# Designing a minibinder for a toxin-antitoxin repressor

How can a small helical protein grip a surface where long, flexible, charged side chains mingle with greasy ones? Burying either kind beside an unsuitable partner is costly. That is the problem posed by the strands and loops of our target, a Parcubacteria group protein annotated as the cytotoxic translational repressor of a toxin-antitoxin stability system.

Target sequence: MDSTEKLLRKISKDDRAILNKLTDDLQVPLLRKNMDILKLADSDYFRVRKGKFRAIFHFEGKEAIVDSVRLRNEKTYRDL

Starting binder, 92 residues: SRELLRRLRRYGRLTSEALREAYAELAEIRRRYGGSDSEEKERALQAAEDKAIDALDVLIPFAARHGLEDLVRALERVEERFLDAVAEVARQ

Computed backbone of the complex, before any changes:
Amino acid sequence: MDSTEKLLRKISKDDRAILNKLTDDLQVPLLRKNMDILKLADSDYFRVRKGKFRAIFHFEGKEAIVDSVRLRNEKTYRDL
Amino acid sequence: SRELLRRLRRYGRLTSEALREAYAELAEIRRRYGGSDSEEKERALQAAEDKAIDALDVLIPFAARHGLEDLVRALERVEERFLDAVAEVARQ
Repeated sequence: MDSTEKLLRKISKDDRAILNKLTDDLQVPLLRKNMDILKLADSDYFRVRKGKFRAIFHFEGKEAIVDSVRLRNEKTYRDL
Repeated sequence: SRELLRRLRRYGRLTSEALREAYAELAEIRRRYGGSDSEEKERALQAAEDKAIDALDVLIPFAARHGLEDLVRALERVEERFLDAVAEVARQ
């Protein structure tokens, strides 16, 4: 079970909807320009923040692939 | 490989510098804001946090992808200590 799946089991339905919208919006270039996205130095990875969520993603072609998600001020689910 | 080690050293150096700067920011926040509970303090704390966490968010997944399990665990302890320091300053 990956860390994203474990996170999804622990968050509220409302927070899950926010996370799903975040990942859907990442696929749309026009929506991305209004998001809090930063290219992480010397890497192929990007970070996006929204509310309590912080996600790391990269591109495969035109598709944004979410690599990990964490909640702000909480331990990461990387070890799960 | 030489490329793996080169990137690891670079990400490690960037992370060390980011942490040093973030801890310096925490010290300045403590001095400047003291025990206040202002929006300015919260924004400053978030900026310091982002500085360190942005660097760790490169290094930790990089180490994990390359099977460096002991390094990942060590970096997660570093992250935890830093976030504890942020929380301590927030409570001041």

All structures and binding effects here are computed estimates that await experimental confirmation. Each round alters the running best, initially the starting binder, and is compared with it.

## Round 1

Problem: What do R7K in helix 1 and Q46K and R65Q in helix 2 do to predicted affinity?

Solution: They lower it, so the starting binder stays. Neither version settles into a reliable position on the target, which leaves the comparison uncertain and no contacts to explain it.

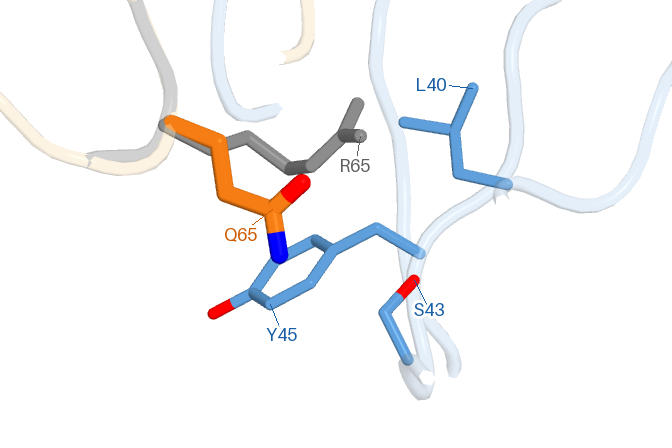
R65Q near target Leu40, Ser43 and Tyr45, with the old binder laid onto the new pose; close-ups show old side chains gray, new ones orange and target residues blue. Dashes in these pictures mark polar contacts in a single prediction; some don't hold up in repeat predictions, and the text doesn't count them.

## Round 2

Problem: Verdict on E42K, D57P and V58E, all in helix 2?

Solution: Predicted to be detrimental, and not kept. Proline tends to disrupt helices, but with both placements uncertain, no single swap can be blamed.

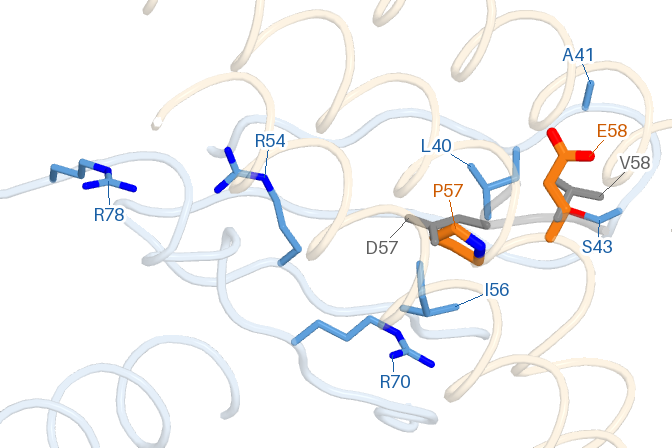
D57P and V58E with target residues including Leu40, Ile56 and Arg78.

## Round 3

Problem: Is R65L, in helix 2, good or bad news for predicted binding?

Solution: Neither; it fares about the same and is set aside. Trading this charge for a hydrophobic group leaves the binder's placement unresolved.

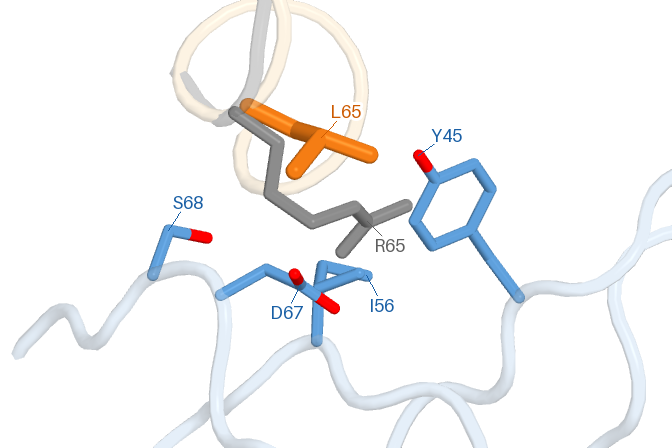
R65L near target Tyr45 and Ile56, with the old binder laid onto the new pose.

## Round 4

Problem: Does D57S, in helix 2, do anything to predicted binding?

Solution: Yes, it strengthens it greatly and gives a new running best. A credible docked arrangement emerges, with binder Ser57 resting against target Ile56 and hydrogen bonding to target Arg78. Small, neutral serine probably tolerates a hydrophobic neighbour better than charged aspartate does, while still offering a polar group.

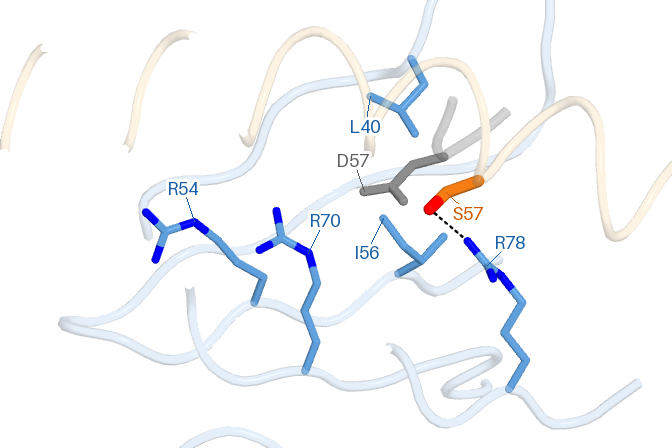
D57S with target residues including Ile56 and Arg78.

## Round 5

Problem: What do Q46E, F62T and R65K, in helix 2, do to predicted affinity?

Solution: They raise it, and all are carried forward. Binder Glu46 lies against target Arg72, as glutamine did, and adds a salt bridge to target Arg54. Binder Lys65 hydrogen bonds to target Tyr45, whereas the arginine had no lasting contact. Position 62 has none before or after. Binder Val58 also meets target Tyr45, and binder Ala87 gains a backbone hydrogen bond to target Asn73. The new charge pair is a plausible contributor, but no swap is tested alone.

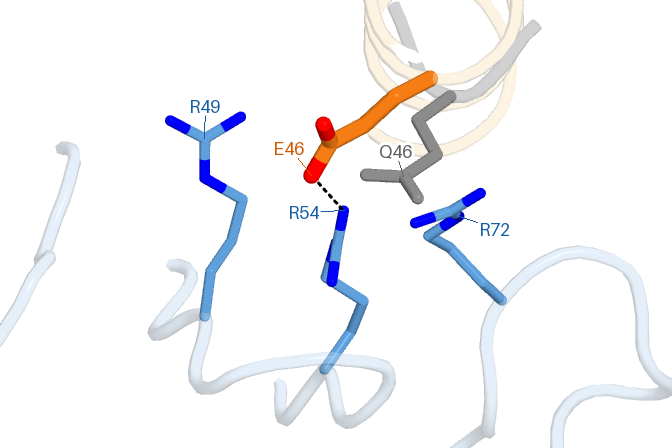
Q46E with target Arg49, Arg54 and Arg72.

## Round 6

Problem: Verdict on E49Y, D50E and I60Y, in helix 2?

Solution: Predicted to be highly detrimental, and discarded. The binder no longer docks convincingly. Previously, its Glu49 paired with target Arg70, its Asp50 bridged target Arg49, Arg54 and Arg70, and its Ile60 lay against target Arg78 and Leu80. Lost charge, extra length or added bulk could each be responsible.

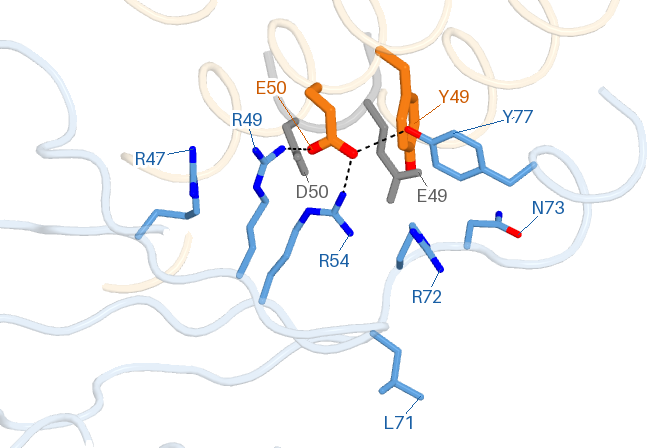
D50E and E49Y with target residues including Arg49, Arg54, Arg72 and Asn73.

## Round 7

Problem: Is L56Y, in helix 2, good or bad news for predicted binding?

Solution: Very bad news, so leucine stays. Binder Leu56 only grazes target Arg78, and tyrosine finds no stable partner. The binder shifts: its Glu49 and Asp50 lose their salt bridges to target Arg70, which pairs with binder Glu79 instead. The larger ring may disturb the seating of the helix.

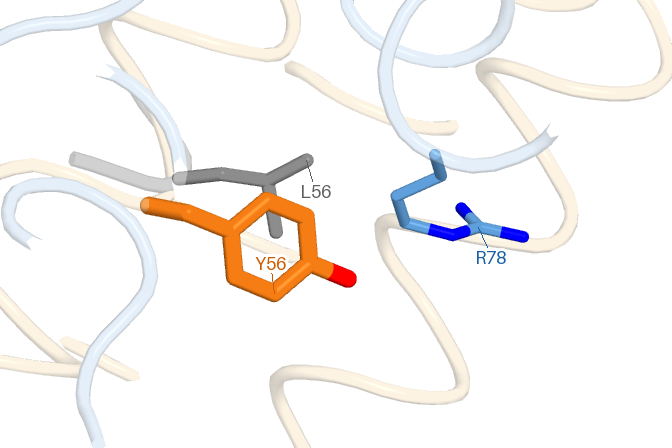
L56Y with target Arg78.

## Round 8

Problem: Does D54Y, in helix 2, do anything to predicted binding?

Solution: Yes, it weakens it sharply and is dropped. Binder Asp54 touches target Leu40 and forms a salt bridge with target Arg47. Tyrosine touches both and hydrogen bonds to the arginine, but this apparently cannot replace the charge pair. The hydrogen bonds from binder Lys65 and Ala87 also disappear.

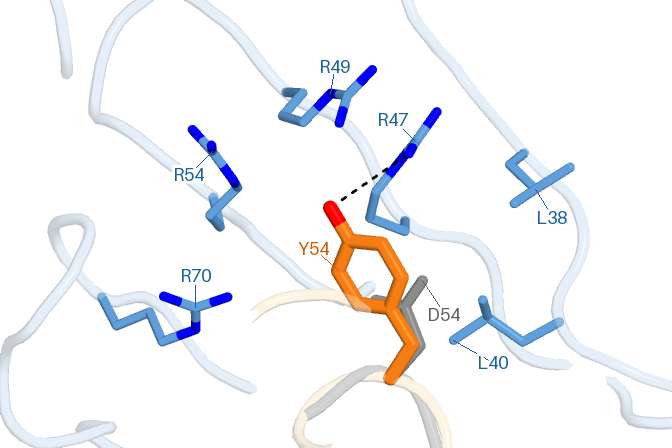
D54Y with target residues including Leu40 and Arg47.

## Round 9

Problem: What does E49K, in helix 2, do to predicted affinity?

Solution: It lowers it steeply and is not kept. Binder Glu49 nestles among target Arg70, Arg72 and Asn73, pairing with Arg70 and hydrogen bonding to the Asn73 backbone. Lysine manages only a hydrogen bond to Asn73. The binder moves, forming new contacts but breaking the salt bridges of its Glu42 and Glu46. The nearby arginines probably repel the added positive charge.

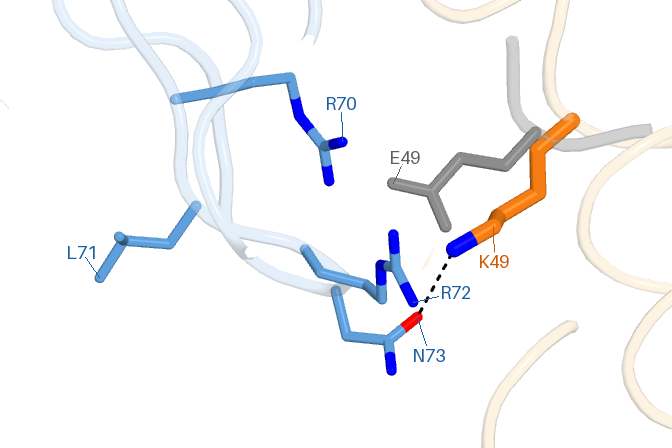
E49K with target residues including Arg70, Arg72 and Asn73.

## Round 10

Problem: Verdict on E42K, E49D and I53V, in helix 2?

Solution: Predicted to be strongly detrimental, so the running best stands. Binder position 42 loses its salt bridge to target Arg72. As the binder shifts, its Asp49 and Val53 engage target Arg54, whereas their predecessors engaged Arg70. Binder Asp50 loses Arg70 too. This round alone cannot apportion the blame.

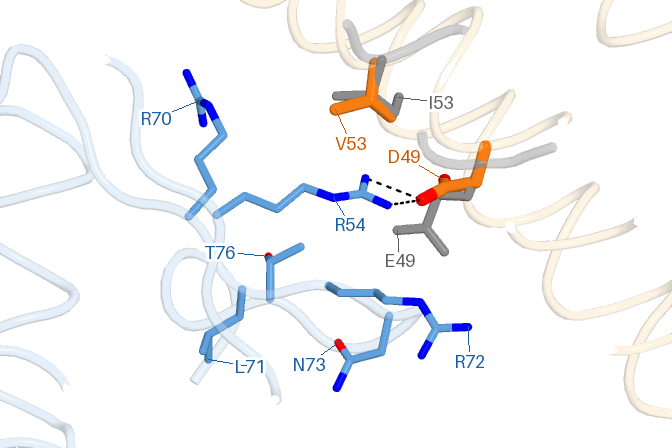
E49D and I53V with target residues including Arg54, Arg70 and Asn73.

## Round 11

Problem: Is E42V, in helix 2, good or bad news for predicted binding?

Solution: Very bad news, and glutamate stays. Its salt bridge to target Arg72 gives way to a glancing contact with target Tyr77. The binder shifts, and its Ile60 and Ala64 leave target Arg78 and Leu80. Both replacements tried here remove the acid, suggesting that its charge helps orient the helix.

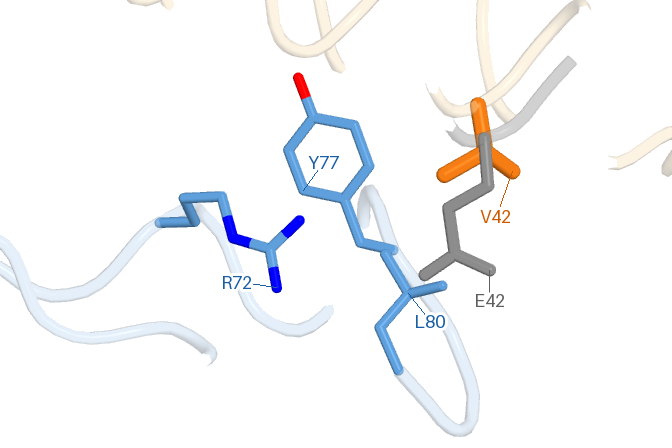
E42V with target Arg72, Tyr77 and Leu80.

## Round 12

Problem: Does E49D by itself do anything to predicted binding?

Solution: Yes, it strengthens it and becomes the running best. The shorter acid keeps the salt bridge to target Arg70 and the hydrogen bond to the target Asn73 backbone. Binder Tyr11, Leu83 and Val86 gain contact with target Ser43, Glu74 and Asn73 respectively, though binder Ala87 loses its hydrogen bond. Aspartate may allow a closer fit with the same charge. The loss in round 10 therefore probably involves E42K, I53V or their interplay with this swap.

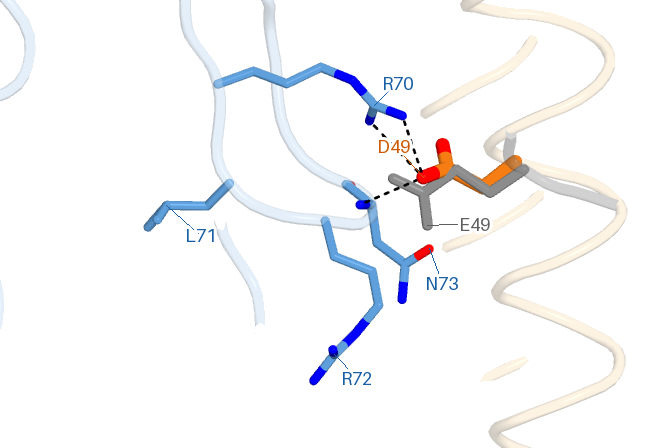
E49D with target residues including Arg70, Arg72 and Asn73.

## Round 13

Problem: What does V86N, in helix 3, do to predicted affinity?

Solution: It lowers it, so valine stays. Binder Val86 sits against target Asn73, while asparagine merely brushes that residue and target Arg72. Binder Asp49 loses its hold on Asn73, and binder Leu83 leaves target Glu74. A nonpolar side chain seems to brace this polar loop better.

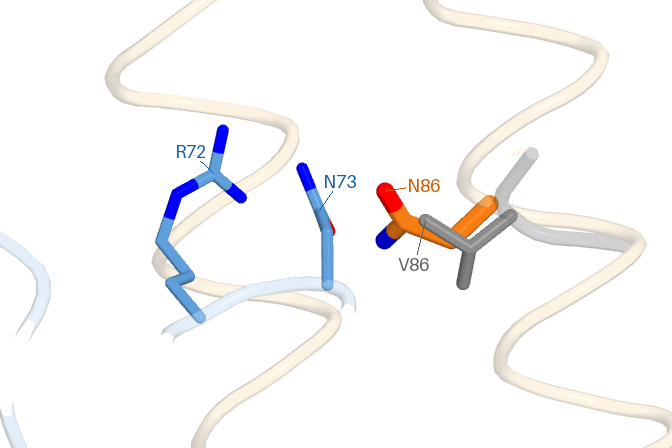
V86N with target Arg72 and Asn73.

## Round 14

Problem: Verdict on Y11L, D54A and E79K, in helices 1, 2 and 3 respectively?

Solution: Predicted to be severely detrimental, and rejected. No trustworthy placement remains. The swaps remove binder Tyr11's hydrogen bond to the target Asp42 backbone, binder Asp54's salt bridge to target Arg47, and binder Glu79's links to target Thr76 and Arg78. Their separate costs are unknown.

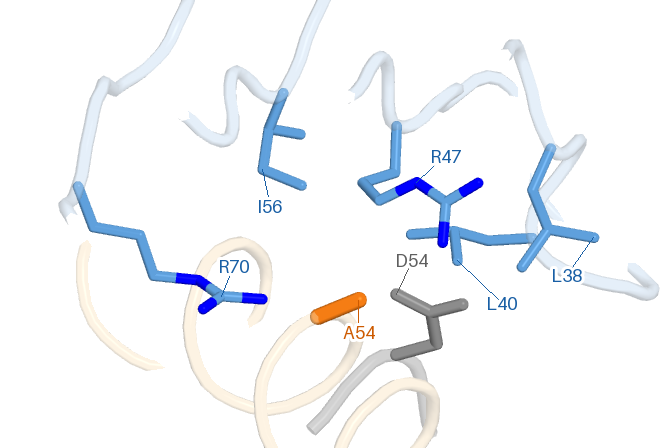
D54A with target residues including Leu40 and Arg47.

## Round 15

Problem: Is L83R, in helix 3, good or bad news for predicted binding?

Solution: Very bad news, so leucine remains. Binder Leu83 leans on target Asn73 and Glu74. Arginine still reaches Asn73 but brings positive charge close to target Arg70. Repulsion probably drives the accompanying shift, in which new contacts form but binder Asp49 loses its salt bridge to Arg70.

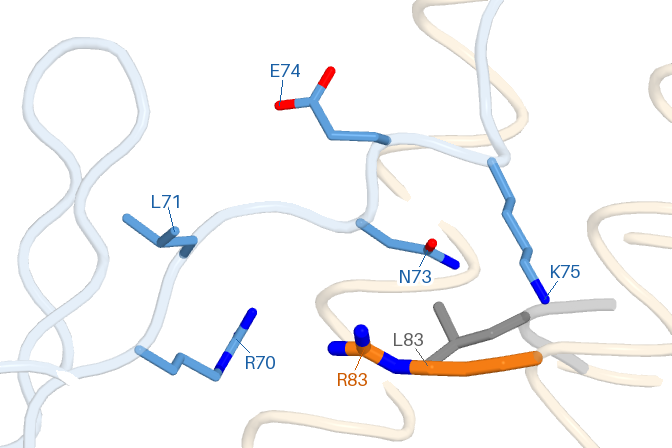
L83R with target residues including Arg70, Asn73 and Glu74.

## Round 16

Problem: Does E79M, in helix 3, do anything to predicted binding?

Solution: Yes, it weakens it greatly and is discarded. Binder Glu79 hydrogen bonds to target Thr76 and pairs with target Arg78, whereas methionine only skims Thr76. Their lengths are similar, so the missing carboxylate is the likely cause.

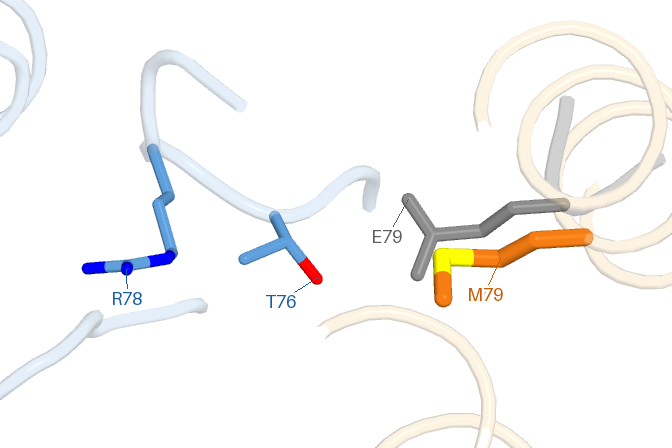
E79M with target Thr76 and Arg78.

## What this target wants

The overall best comes from round 12 and carries Q46E, E49D, D57S, F62T and R65K. It is predicted to bind far better than the start, with a confidently modelled interface.

Final binder: SRELLRRLRRYGRLTSEALREAYAELAEIRRRYGGSDSEEKERALEAADDKAIDALSVLIPTAAKHGLEDLVRALERVEERFLDAVAEVARQ

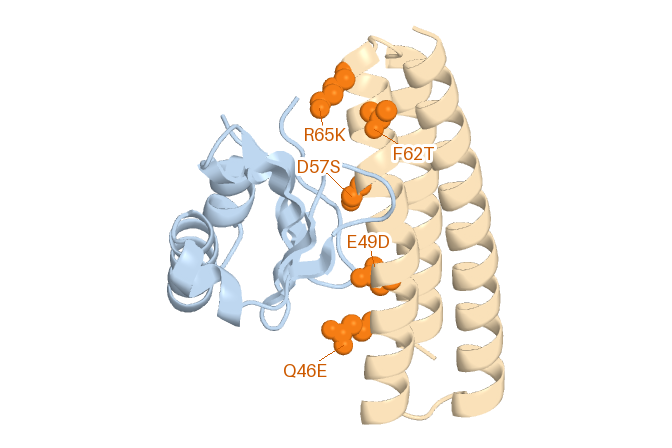
The final complex, with the target pale blue, the binder pale orange and side chains that differ from the start as orange spheres.

The predictions favor acids facing the target's arginines: binder Glu46 with Arg54 and Arg72, Asp49 with Arg70, Asp50 with Arg49, Arg54 and Arg70, Asp54 with Arg47, and Glu79 with Arg78. Binder Glu42 also appears worth keeping, although its salt bridge is absent from the final model. Acid is not favored everywhere: binder position 57, beside target Ile56, does much better with serine.

Nonpolar contacts complete the modelled interface. Binder Ile53 and Ile60 lie against target Arg70 and Arg78, Val58 and Pro61 against target Tyr45, Ala64 against target Leu80, and Leu83 and Val86 against target Asn73. Binder Arg10 and Tyr11 hold target Asp42.

The predictions disfavor positive charge at binder positions 49 and 83, loss of the acids at 42, 54 and 79, tyrosine at 56, and asparagine at 86.